Nanobody replacements at the surface of Rpo11

The target is the archaeal DNA-directed RNA polymerase subunit Rpo11.

Target sequence: MRPMEFKLVEKKKDMLKLEIADPDDTLIYPLIHELLQDKNVVEARYVTGHPQLDKPVLEIEVKEGKPQAALKKAAKSLSNQFLEARQLIEKQLG

Starting nanobody, numbered sequentially along the chain: EVQLVESGGGLVQPGGSLRLSCAASGFMFQYFAMSWVRQAPGKGLEWIGRIDQFGKTNYNPSLESLVTISRDNSKNTLYLQMNSLRAEDTATYYCARDKTVSKKPTKWDLDYWGQGTTVTVSS

Predicted structure:
């Protein structure tokens, strides 16, 4: 399994567009889900295109600050959720 | 592989109610918006409504008072509740998956469809 890679396609003050090589659906869809819940995120749009000809594109637009900060925040939120799950498993089964 | 299987269709009397189900498999159902679409005999496709991954619904205004879309992510199942059925509601009903994951709702950006379930409203 190749690691998922993010390649910058376009960067503006309030918008970021990334190409995603070797997307991992088990990571990318939860990540987008977190972005869609962020009030600062005006749009989070994931388009896969043709599987053999295109690489998926993730576009993030924010109201304030940097769009990459919103992406990092979403990734951190997921990391914390898995940490909480591990702690719960350890407490209850452990 | 992505699969969508509708069920719950059949014969119902005018004024009756019916609940259709759509069993989803082969994808991470909870992260996708889903739509119901119908086709009456000899007619074109008519979009009924959409429920996004957060449970927010958007309906065809002409059908809004007659239908309710819901989902149960723990069962990978989409539902369509129909009430006060009329003869003109006779159709094949399809569930379909939204192609693009985004914040804004779409009507016809659908990439996978079920085979449909037939509802007949007749005395």
């Amino acid at each position: 399994m190749r690691p998922m890679e993010f390649k910058l396609v376009e960067k503006k003050k309030d918008m970021l567009k990334l190409e995603i090589a070797d997307p991992d659906d088990t990571l990318i869809y939860p990540l987008i889900h977190e972005l869609l819940q962020d009030k600062n995120v005006v749009e989070a749009r994931y388009v896969t295109g043709h599987p053999q000809l295109d690489k998926p594109v993730l576009e993030i637009e924010v109201k304030e600050g940097k769009p990459q900060a919103a992406l990092k925040k979403a990734a951190k939120s997921l990391s914390n959720q898995f940490l909480e799950a591990r702690q719960l498993i350890e407490k209850q089964l452990g | 592989e992505v699969q969508l299987v509708e069920s719950g269709g059949g014969l119902v009397q005018p004024g009756g109610s019916l609940r259709l189900s759509c069993a989803a498999s082969g994808f991470m159902f909870q992260y996708f918006a889903m739509s119901w679409v119908r086709q009456a005999p000899g007619k074109g496709l008519e979009w009924i409504g959409r429920i996004d991954q957060f449970g927010k619904t958007n309906y065809n205004p002409s059908l809004e008072s007659l239908v309710t879309i819901s989902r149960d992510n723990s069962k990978n199942t989409l539902y369509l509740q129909m009430n006060s059925l009329r003869a003109e509601d006779t159709a094949t009903y399809y569930c379909a998956r939204d192609k693009t994951v985004s914040k804004k709702p779409t009507k016809w950006d659908l990439d996978y469809w079920g085979q449909g379930t037939t509802v007949t409203v007749s005395s």

All structures and changes in binding described here are computed predictions, not measurements.

Trial 1. What does T100M + K104H do to the binder? In its CDR3 loop, T100 rests against target R45, while K104 only grazes target E43.

Prediction: Modelled binding is essentially unchanged, so the starting sequence remains the working design. M100 touches target V47 as well as R45, and H104 hydrogen-bonds to the backbone of target V42 and, through its own backbone, to E43. These added contacts bring no evident benefit.

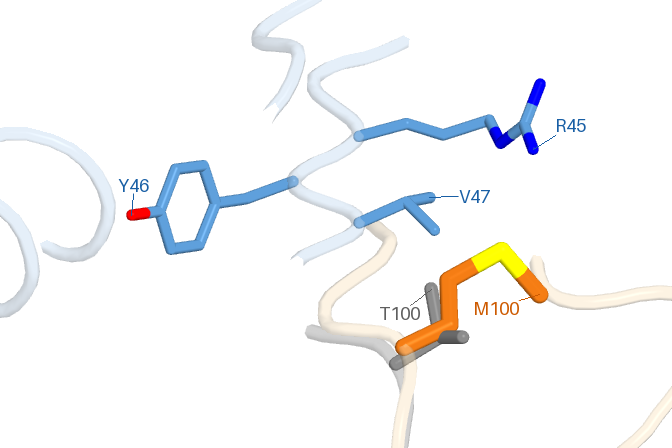
T100M beside target R45, Y46 and V47, with the old side chain in gray, the new one in orange and target residues in blue. Each close-up shows one of several predicted models, with close polar atoms joined by dashes; the description keeps to bonds found in a majority of the models.

Trial 2. How does the binder fare with Y31E + T100F? Y31, in CDR1, lies against Y29, P30 and H33 on a target helix, and T100 meets R45 on a target strand.

Prediction: It ranks far lower than the working design, and no bound arrangement can be modelled with confidence. A charged glutamate may be a poor substitute for a broad aromatic face among the target's rings, though the bulk of F100 could also be responsible.

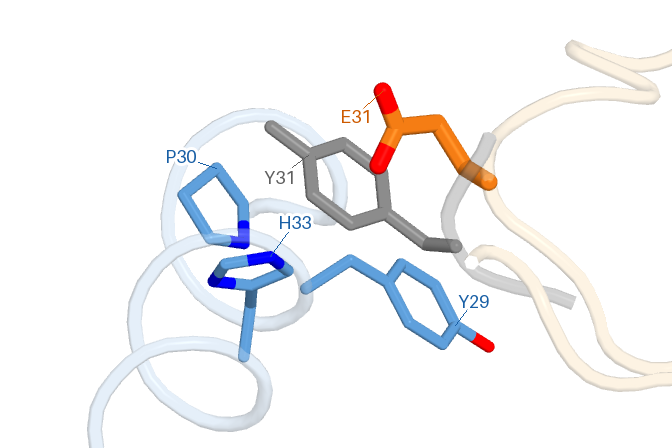
Y31E with target Y29, P30 and H33.

Trial 3. What follows from Y31N + S102Y? Binder Y31 covers target Y29, P30 and H33, and the small S102 in CDR3 sits against target R45.

Prediction: The modelled interaction gets much weaker, and the binder's placement becomes uncertain. Asparagine may be too small and polar to cover the helix, or tyrosine may crowd the strand.

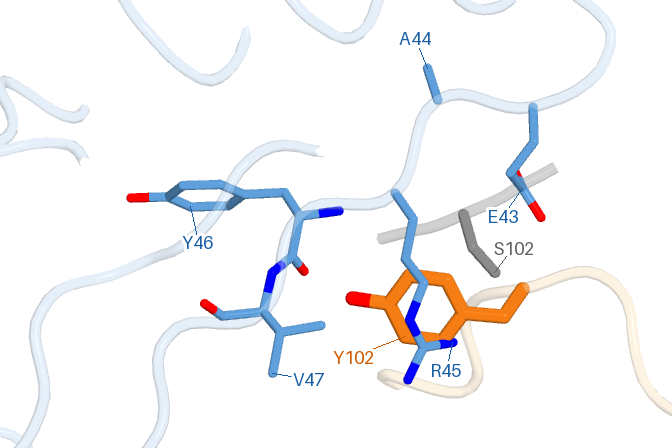
S102Y, overlaid on the earlier design's pose, along target E43 to V47.

Trial 4. What about Y31L + V101I? Binder Y31 contacts target Y29, P30 and H33, while V101 touches target Y29 and forms a backbone-to-backbone hydrogen bond with target Y46.

Prediction: Computed binding is sharply reduced, with no dependable model of the complex. Both replacements are hydrophobic, but leucine lacks a flat ring, and the larger isoleucine might disturb the backbone pairing. Shape may therefore matter as much as hydrophobicity.

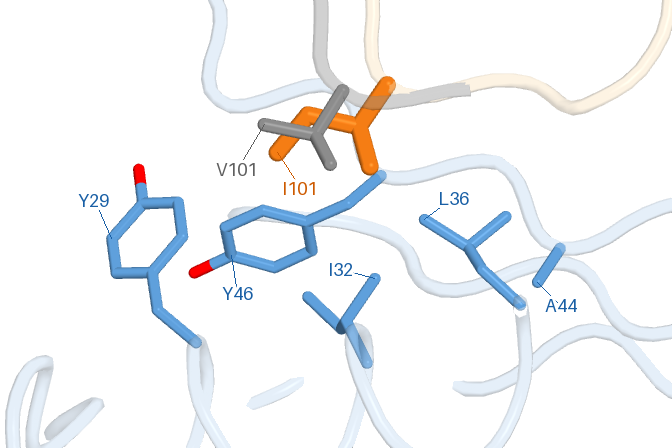
V101I among target Y29, I32, L36, A44 and Y46.

Trial 5. How does M28P + K104R compare? Binder M28, in CDR1, leans on target D25 and T26, and K104 brushes target E43.

Prediction: It ranks lower and is set aside. P28 touches target Y29 in place of D25 and T26, while R104 lies against target E43 and bonds to it through the binder's backbone. Losing methionine's reach, or stiffening CDR1 with proline, may outweigh those new contacts.

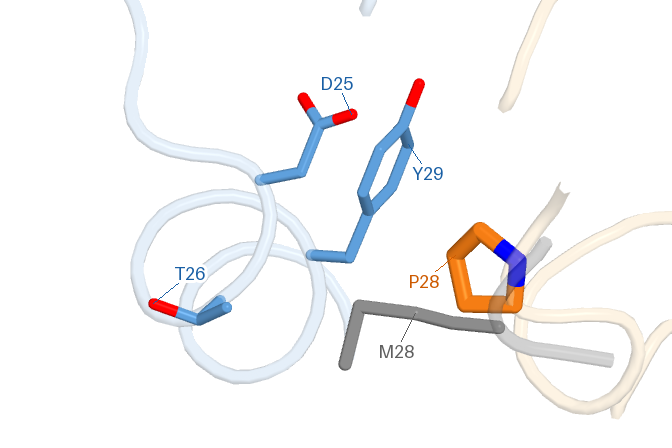
M28P near target D25, T26 and Y29.

Trial 6. What is the effect of Y31L + T100W? Binder Y31 sits on target Y29, P30 and H33, and T100 on target R45.

Prediction: The modelled interaction gets far weaker and has no reliable geometry, so the starting sequence is still the working design. Y31L is shared with trial 4, which casts suspicion on the lost ring, although tryptophan may also be too large for its site.

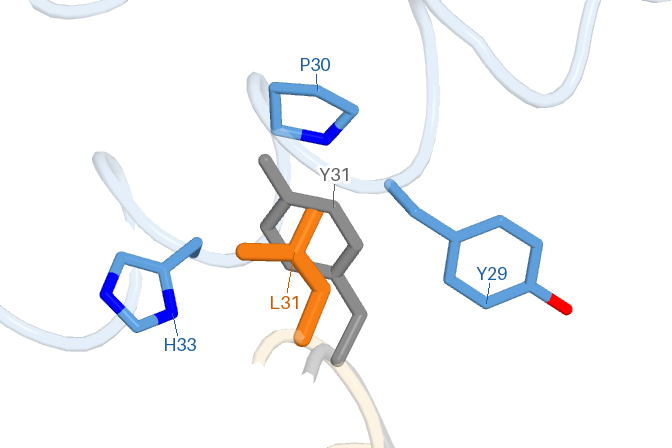
Y31L facing target Y29, P30 and H33.

Trial 7. What happens with S102T + K103R? Binder S102 touches target R45. K103 lies against target L36 and E43, hydrogen-bonds to the target backbone at D38 and V41, and bonds to E43 through its own backbone.

Prediction: Computed binding is improved, and this becomes the working design. T102 keeps the contact with target R45 and adds a hydrogen bond to E43. R103 still rests on target L36 and keeps its backbone bond to E43, while its side chain now bonds to the target backbone at L36, D38, V41 and V42. Arginine's broad guanidinium group can donate hydrogen bonds in several directions, which probably suits the carbonyls exposed where the helix ends. Threonine's branching may help orient its hydroxyl, but the two contributions cannot be separated.

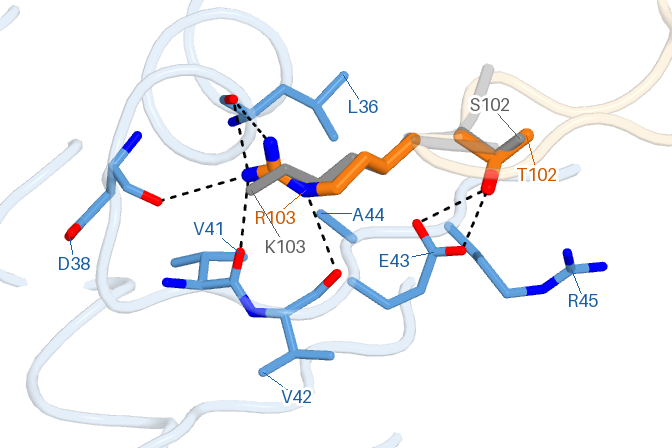
K103R and S102T with target L36, D38 and V41 to R45.

Trial 8. Where does Q30R + T100V rank? Binder Q30 has no lasting contact with the target, and T100 now touches both target R45 and V47.

Prediction: It ranks lower than the working design and is not kept. V100 has the same neighbours as threonine, and R30 only skims target H33. The contacts do not explain the decline.

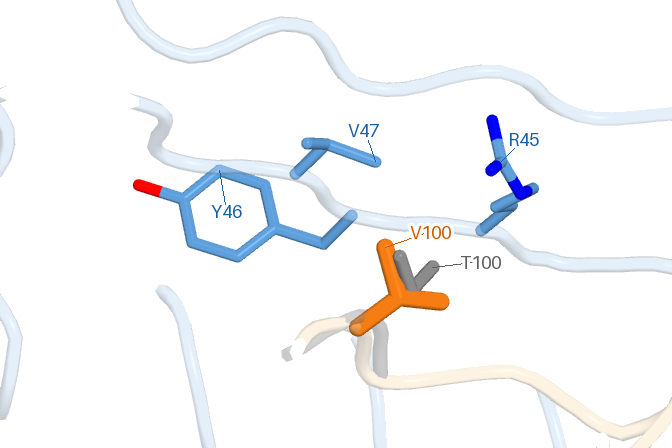
T100V beside target R45, Y46 and V47.

Trial 9. What comes of Y31V + K99Y? Binder Y31 rests on target Y29, P30 and H33, while K99, in CDR3, makes only glancing contact with target Y46 and V47.

Prediction: Expected binding is greatly reduced, and the nanobody cannot be placed reliably. Valine is probably too short to cover the surface that tyrosine does, though the new ring at binder position 99 may contribute.

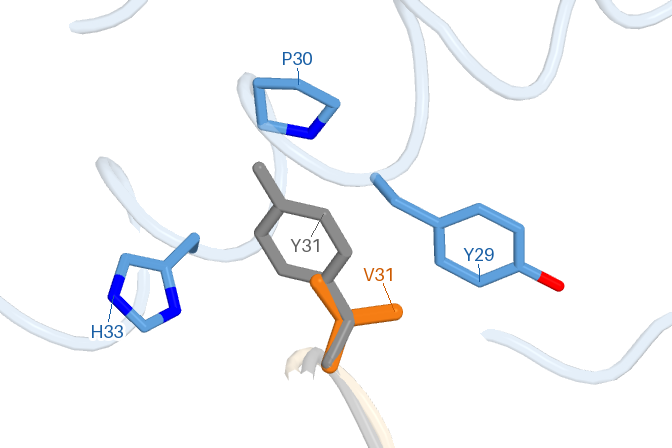
Y31V, superimposed on the earlier design's pose, with target Y29, P30 and H33.

Trial 10. How does the binder respond to T100V + L110F? T100 lies against target R45 and V47, and L110, further along CDR3, makes no consistent target contact.

Prediction: The modelled interaction gets stronger, and both replacements join the working design. V100 touches the same target residues, F110 stays off the interface, and binder R103 loses its backbone hydrogen bond to target E43. Valine swaps threonine's hydroxyl for a methyl group, which could suit target V47 and the nonpolar stretch of R45. Yet T100V also appears in the lower-ranking trial 8, so its companion seems to matter. Q30R may be harmful, or F110 may support the loop's shape.

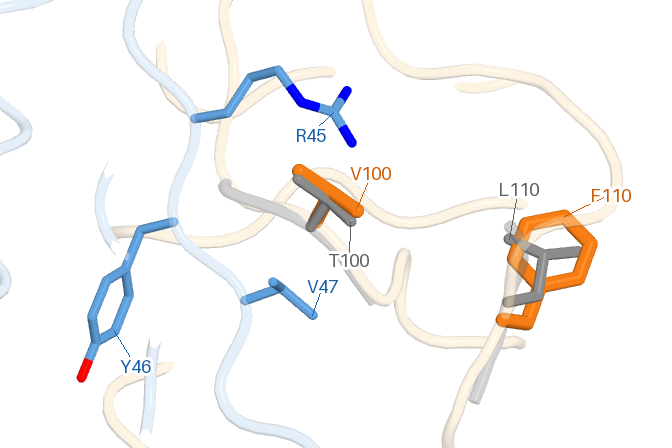
T100V and L110F, shown with target R45, Y46 and V47.

Trial 11. What does F32I + R103Y change? Binder F32, in CDR1, touches target Y29. R103 rests on target L36 and, in the current model, bonds to the backbone of L36 and V41.

Prediction: The variant ranks far lower, with no trustworthy bound structure. Tyrosine cannot reproduce arginine's charge or spread of hydrogen-bond donors, and isoleucine removes an aromatic partner for target Y29. Either could account for the drop.

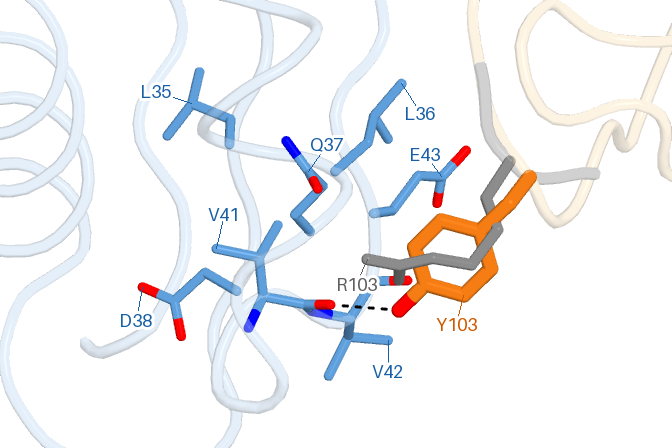
R103Y near target L35 to D38 and V41 to E43.

Trial 12. What is the result of Y31G + V100I? Binder Y31 meets target Y29, P30 and H33, and V100 meets target R45 and V47.

Prediction: Modelled binding is heavily reduced, and the complex is too uncertain to show contacts. Glycine removes the side chain altogether and may loosen CDR1. That seems a likelier cause than isoleucine's extra carbon, but neither is tested alone.

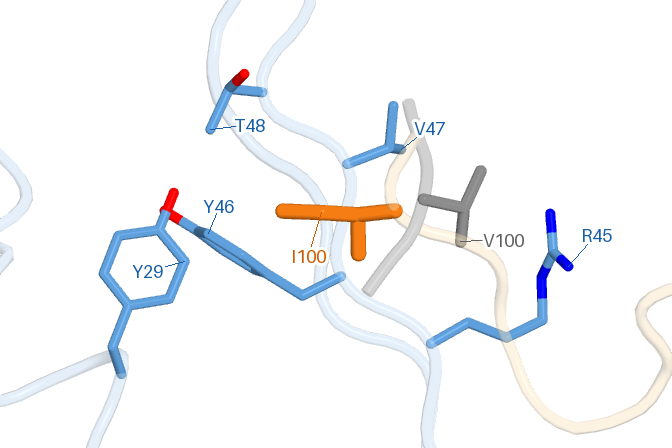
V100I, laid over the earlier design's pose, with target Y29 and R45 to T48.

Trial 13. How does Y31R + R103M fare? Binder Y31 lies on target Y29, P30 and H33, while R103 touches target L36 and bonds to the backbone of L36 and V41.

Prediction: The modelled interaction gets much weaker, leaving no well-defined placement. Methionine is long, but its side chain cannot donate hydrogen bonds to carbonyls. With the tyrosine ring gone too, separate parts of the interface may be failing together.

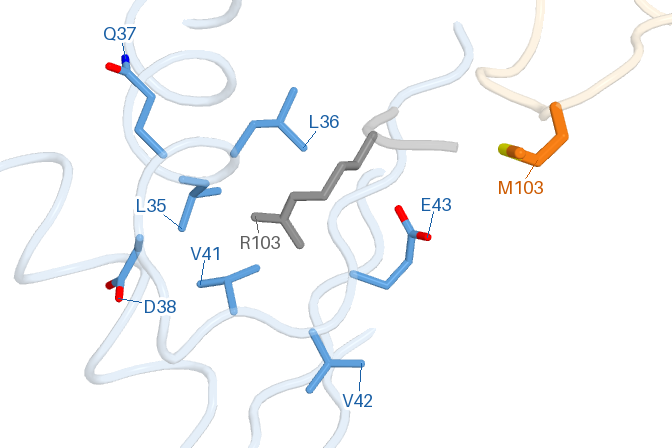
R103M, overlaid on the earlier design's pose, near target L35 to D38 and V41 to E43.

Trial 14. What about Y31V + K99A? Binder Y31 contacts target Y29, P30 and H33, and K99 now rests against target V47.

Prediction: This pair ranks far lower and gives no reliable complex. Y31V has now fared similarly with both a large and a small residue at binder position 99. That points toward the missing tyrosine, although both variants also lose the lysine.

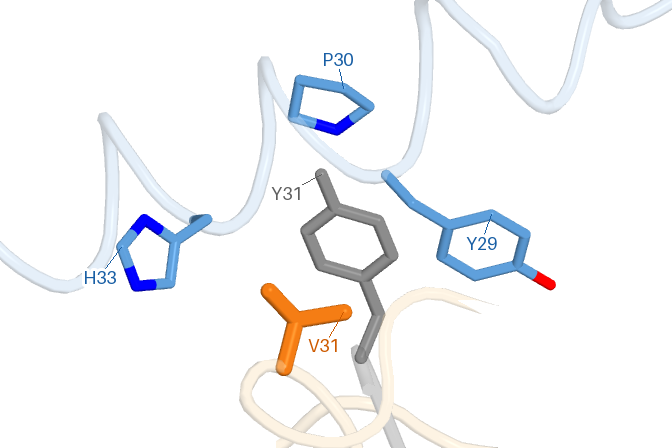
Y31V beside target Y29, P30 and H33.

Trial 15. What happens with F54W + T102Y? Binder F54, in CDR2, sits against target H33, L36 and Q37. T102 touches target R45 and hydrogen-bonds to target E43 and the backbone of A44.

Prediction: Computed binding is much reduced, and the binding geometry is unresolved. Both side chains grow, so crowding is plausible. Tyrosine at binder position 102, also present in trial 3, probably holds its hydroxyl too far out to make threonine's bonds.

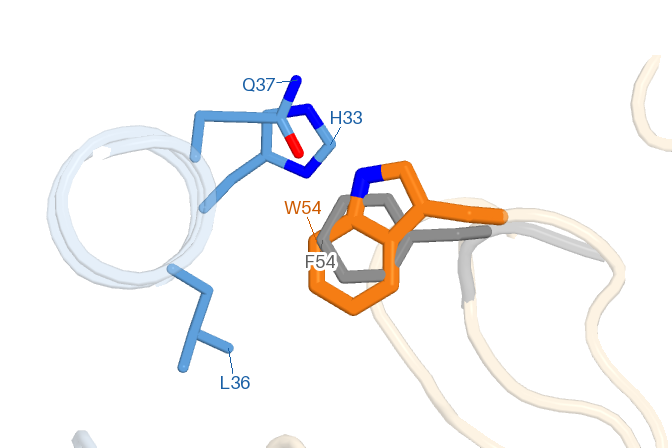
F54W with target H33, L36 and Q37.

Trial 16. What is the effect of D98N + T106P? Both binder residues belong to CDR3, and neither is in sustained contact with the target.

Prediction: The variant ranks higher and becomes the working design. N98 and P106 also stay off the target, but binder Q53, in CDR2, now settles against target H33. The benefit is presumably indirect. Proline may restrict the loop's motion, or removing aspartate's charge may help against an acidic target, but the contacts establish neither explanation.

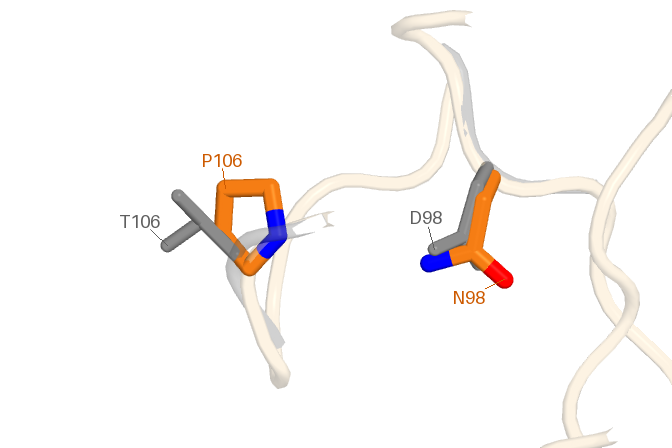
D98N and T106P, with no target residue near enough to be drawn.

Trial 17. Where does Y31R + R97P rank? Binder Y31 covers target Y29, P30 and H33, while R97, at the base of CDR3, has no regular target contact.

Prediction: It ranks far lower, and no convincing bound arrangement emerges. As in trial 13, arginine may fail to replace tyrosine's ring against the helix. Proline could also distort the base of the loop.

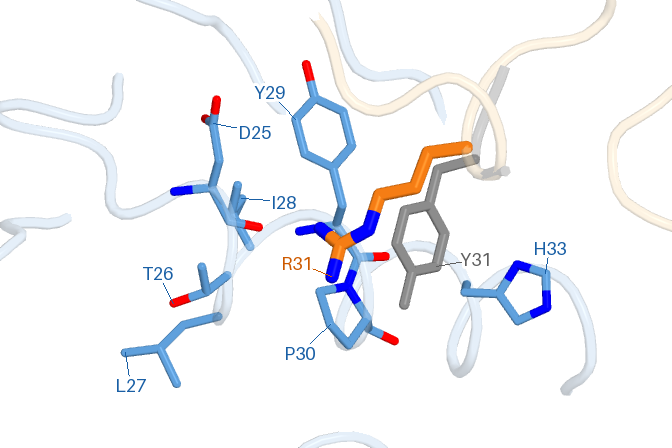
Y31R, superimposed on the earlier design's pose, with target D25 to P30 and H33.

Trial 18. What follows from T102S + R103K? Binder T102 touches target R45 and bonds to E43 and the backbone of A44. R103 lies on target L36 and bonds to the backbone of L36, V41 and V42.

Prediction: The modelled interaction gets weaker, so threonine and arginine stay. S102 retains only the contact with target R45. K103 still touches target L36 and gains a bond from its own backbone to E43, but its side chain bonds only to the backbone of V41. Reversing trial 7 thus supports the idea that this pair's side-chain hydrogen bonds matter.

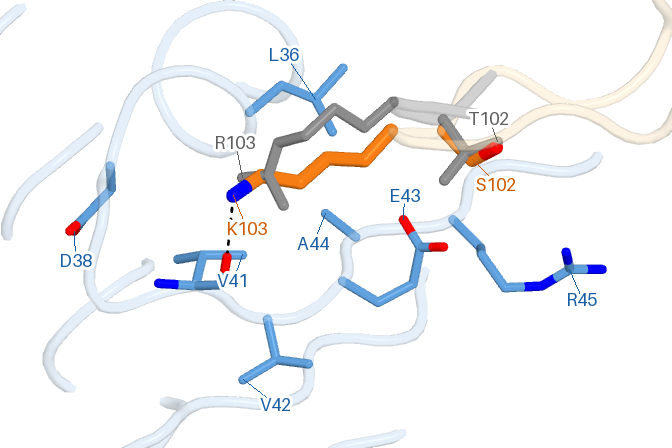
R103K and T102S with target L36, D38 and V41 to R45.

Trial 19. How does R97S + V100L compare? Binder R97 makes no persistent target contact, and V100 rests on target R45 and V47.

Prediction: Expected binding is sharply reduced, and the working design stands. S97 remains off the interface, and L100 touches target R45 but no longer V47. Binder T102 loses its contact with target R45 and its bond to the A44 backbone, although V101 regains contact with target Y29 and R103 regains its backbone bond to target E43. CDR3 appears to shift, perhaps because leucine fits the strand less well or because R97 helps support the loop.

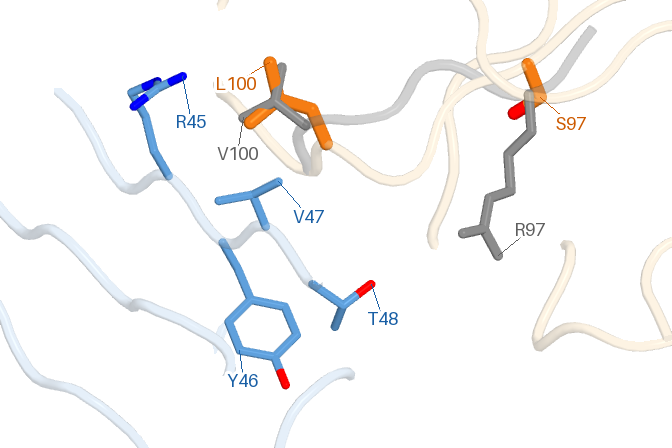
V100L and R97S, shown with target R45 to T48.

The best design overall comes from trial 16 and carries D98N + T100V + S102T + K103R + T106P + L110F. It ranks far higher than the starting nanobody, and its interface is predicted with confidence.

Final sequence: EVQLVESGGGLVQPGGSLRLSCAASGFMFQYFAMSWVRQAPGKGLEWIGRIDQFGKTNYNPSLESLVTISRDNSKNTLYLQMNSLRAEDTATYYCARNKVVTRKPPKWDFDYWGQGTTVTVSS

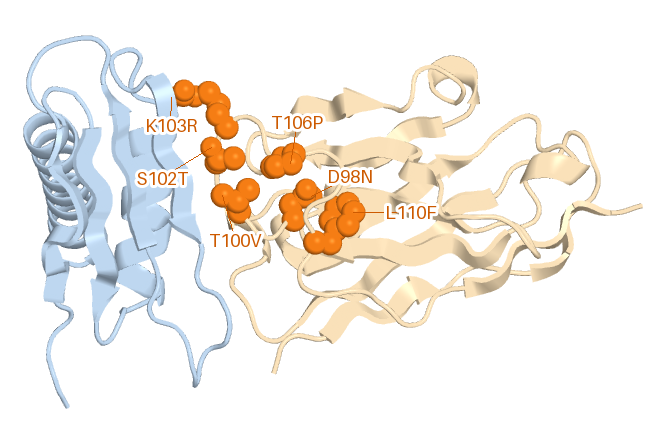
The whole final complex, with the target in pale blue, the binder in pale orange and side chains that differ from the start as orange spheres.

What does this target want from a binder? Along the target helix, the predictions favor aromatic side chains: binder Y31 against target Y29, P30 and H33, binder F32 against Y29, and binder F54 against H33, L36 and Q37. Binder M28 extends this patch to target D25 and T26. Every variant lacking Y31 ranks far lower, though each carries a second replacement and none tries another aromatic there.

Along the target strand, they favor compact, beta-branched binder residues: V100 against target R45 and V47, V101 pairing with the backbone of target Y46, and T102 bonding to target E43 and A44. Together with T102, they favor arginine at binder position 103, donating hydrogen bonds to the target backbone where the helix gives way to the strand.

The predictions argue for avoiding loss of the Y31 ring, bulky aromatics at binder positions 100 and 102, and side chains at 103 that lack arginine's donors, with the caution that all the evidence comes from paired replacements. CDR3 positions away from the interface also deserve attention, since D98N + T106P improves predicted binding without either residue steadily touching the target.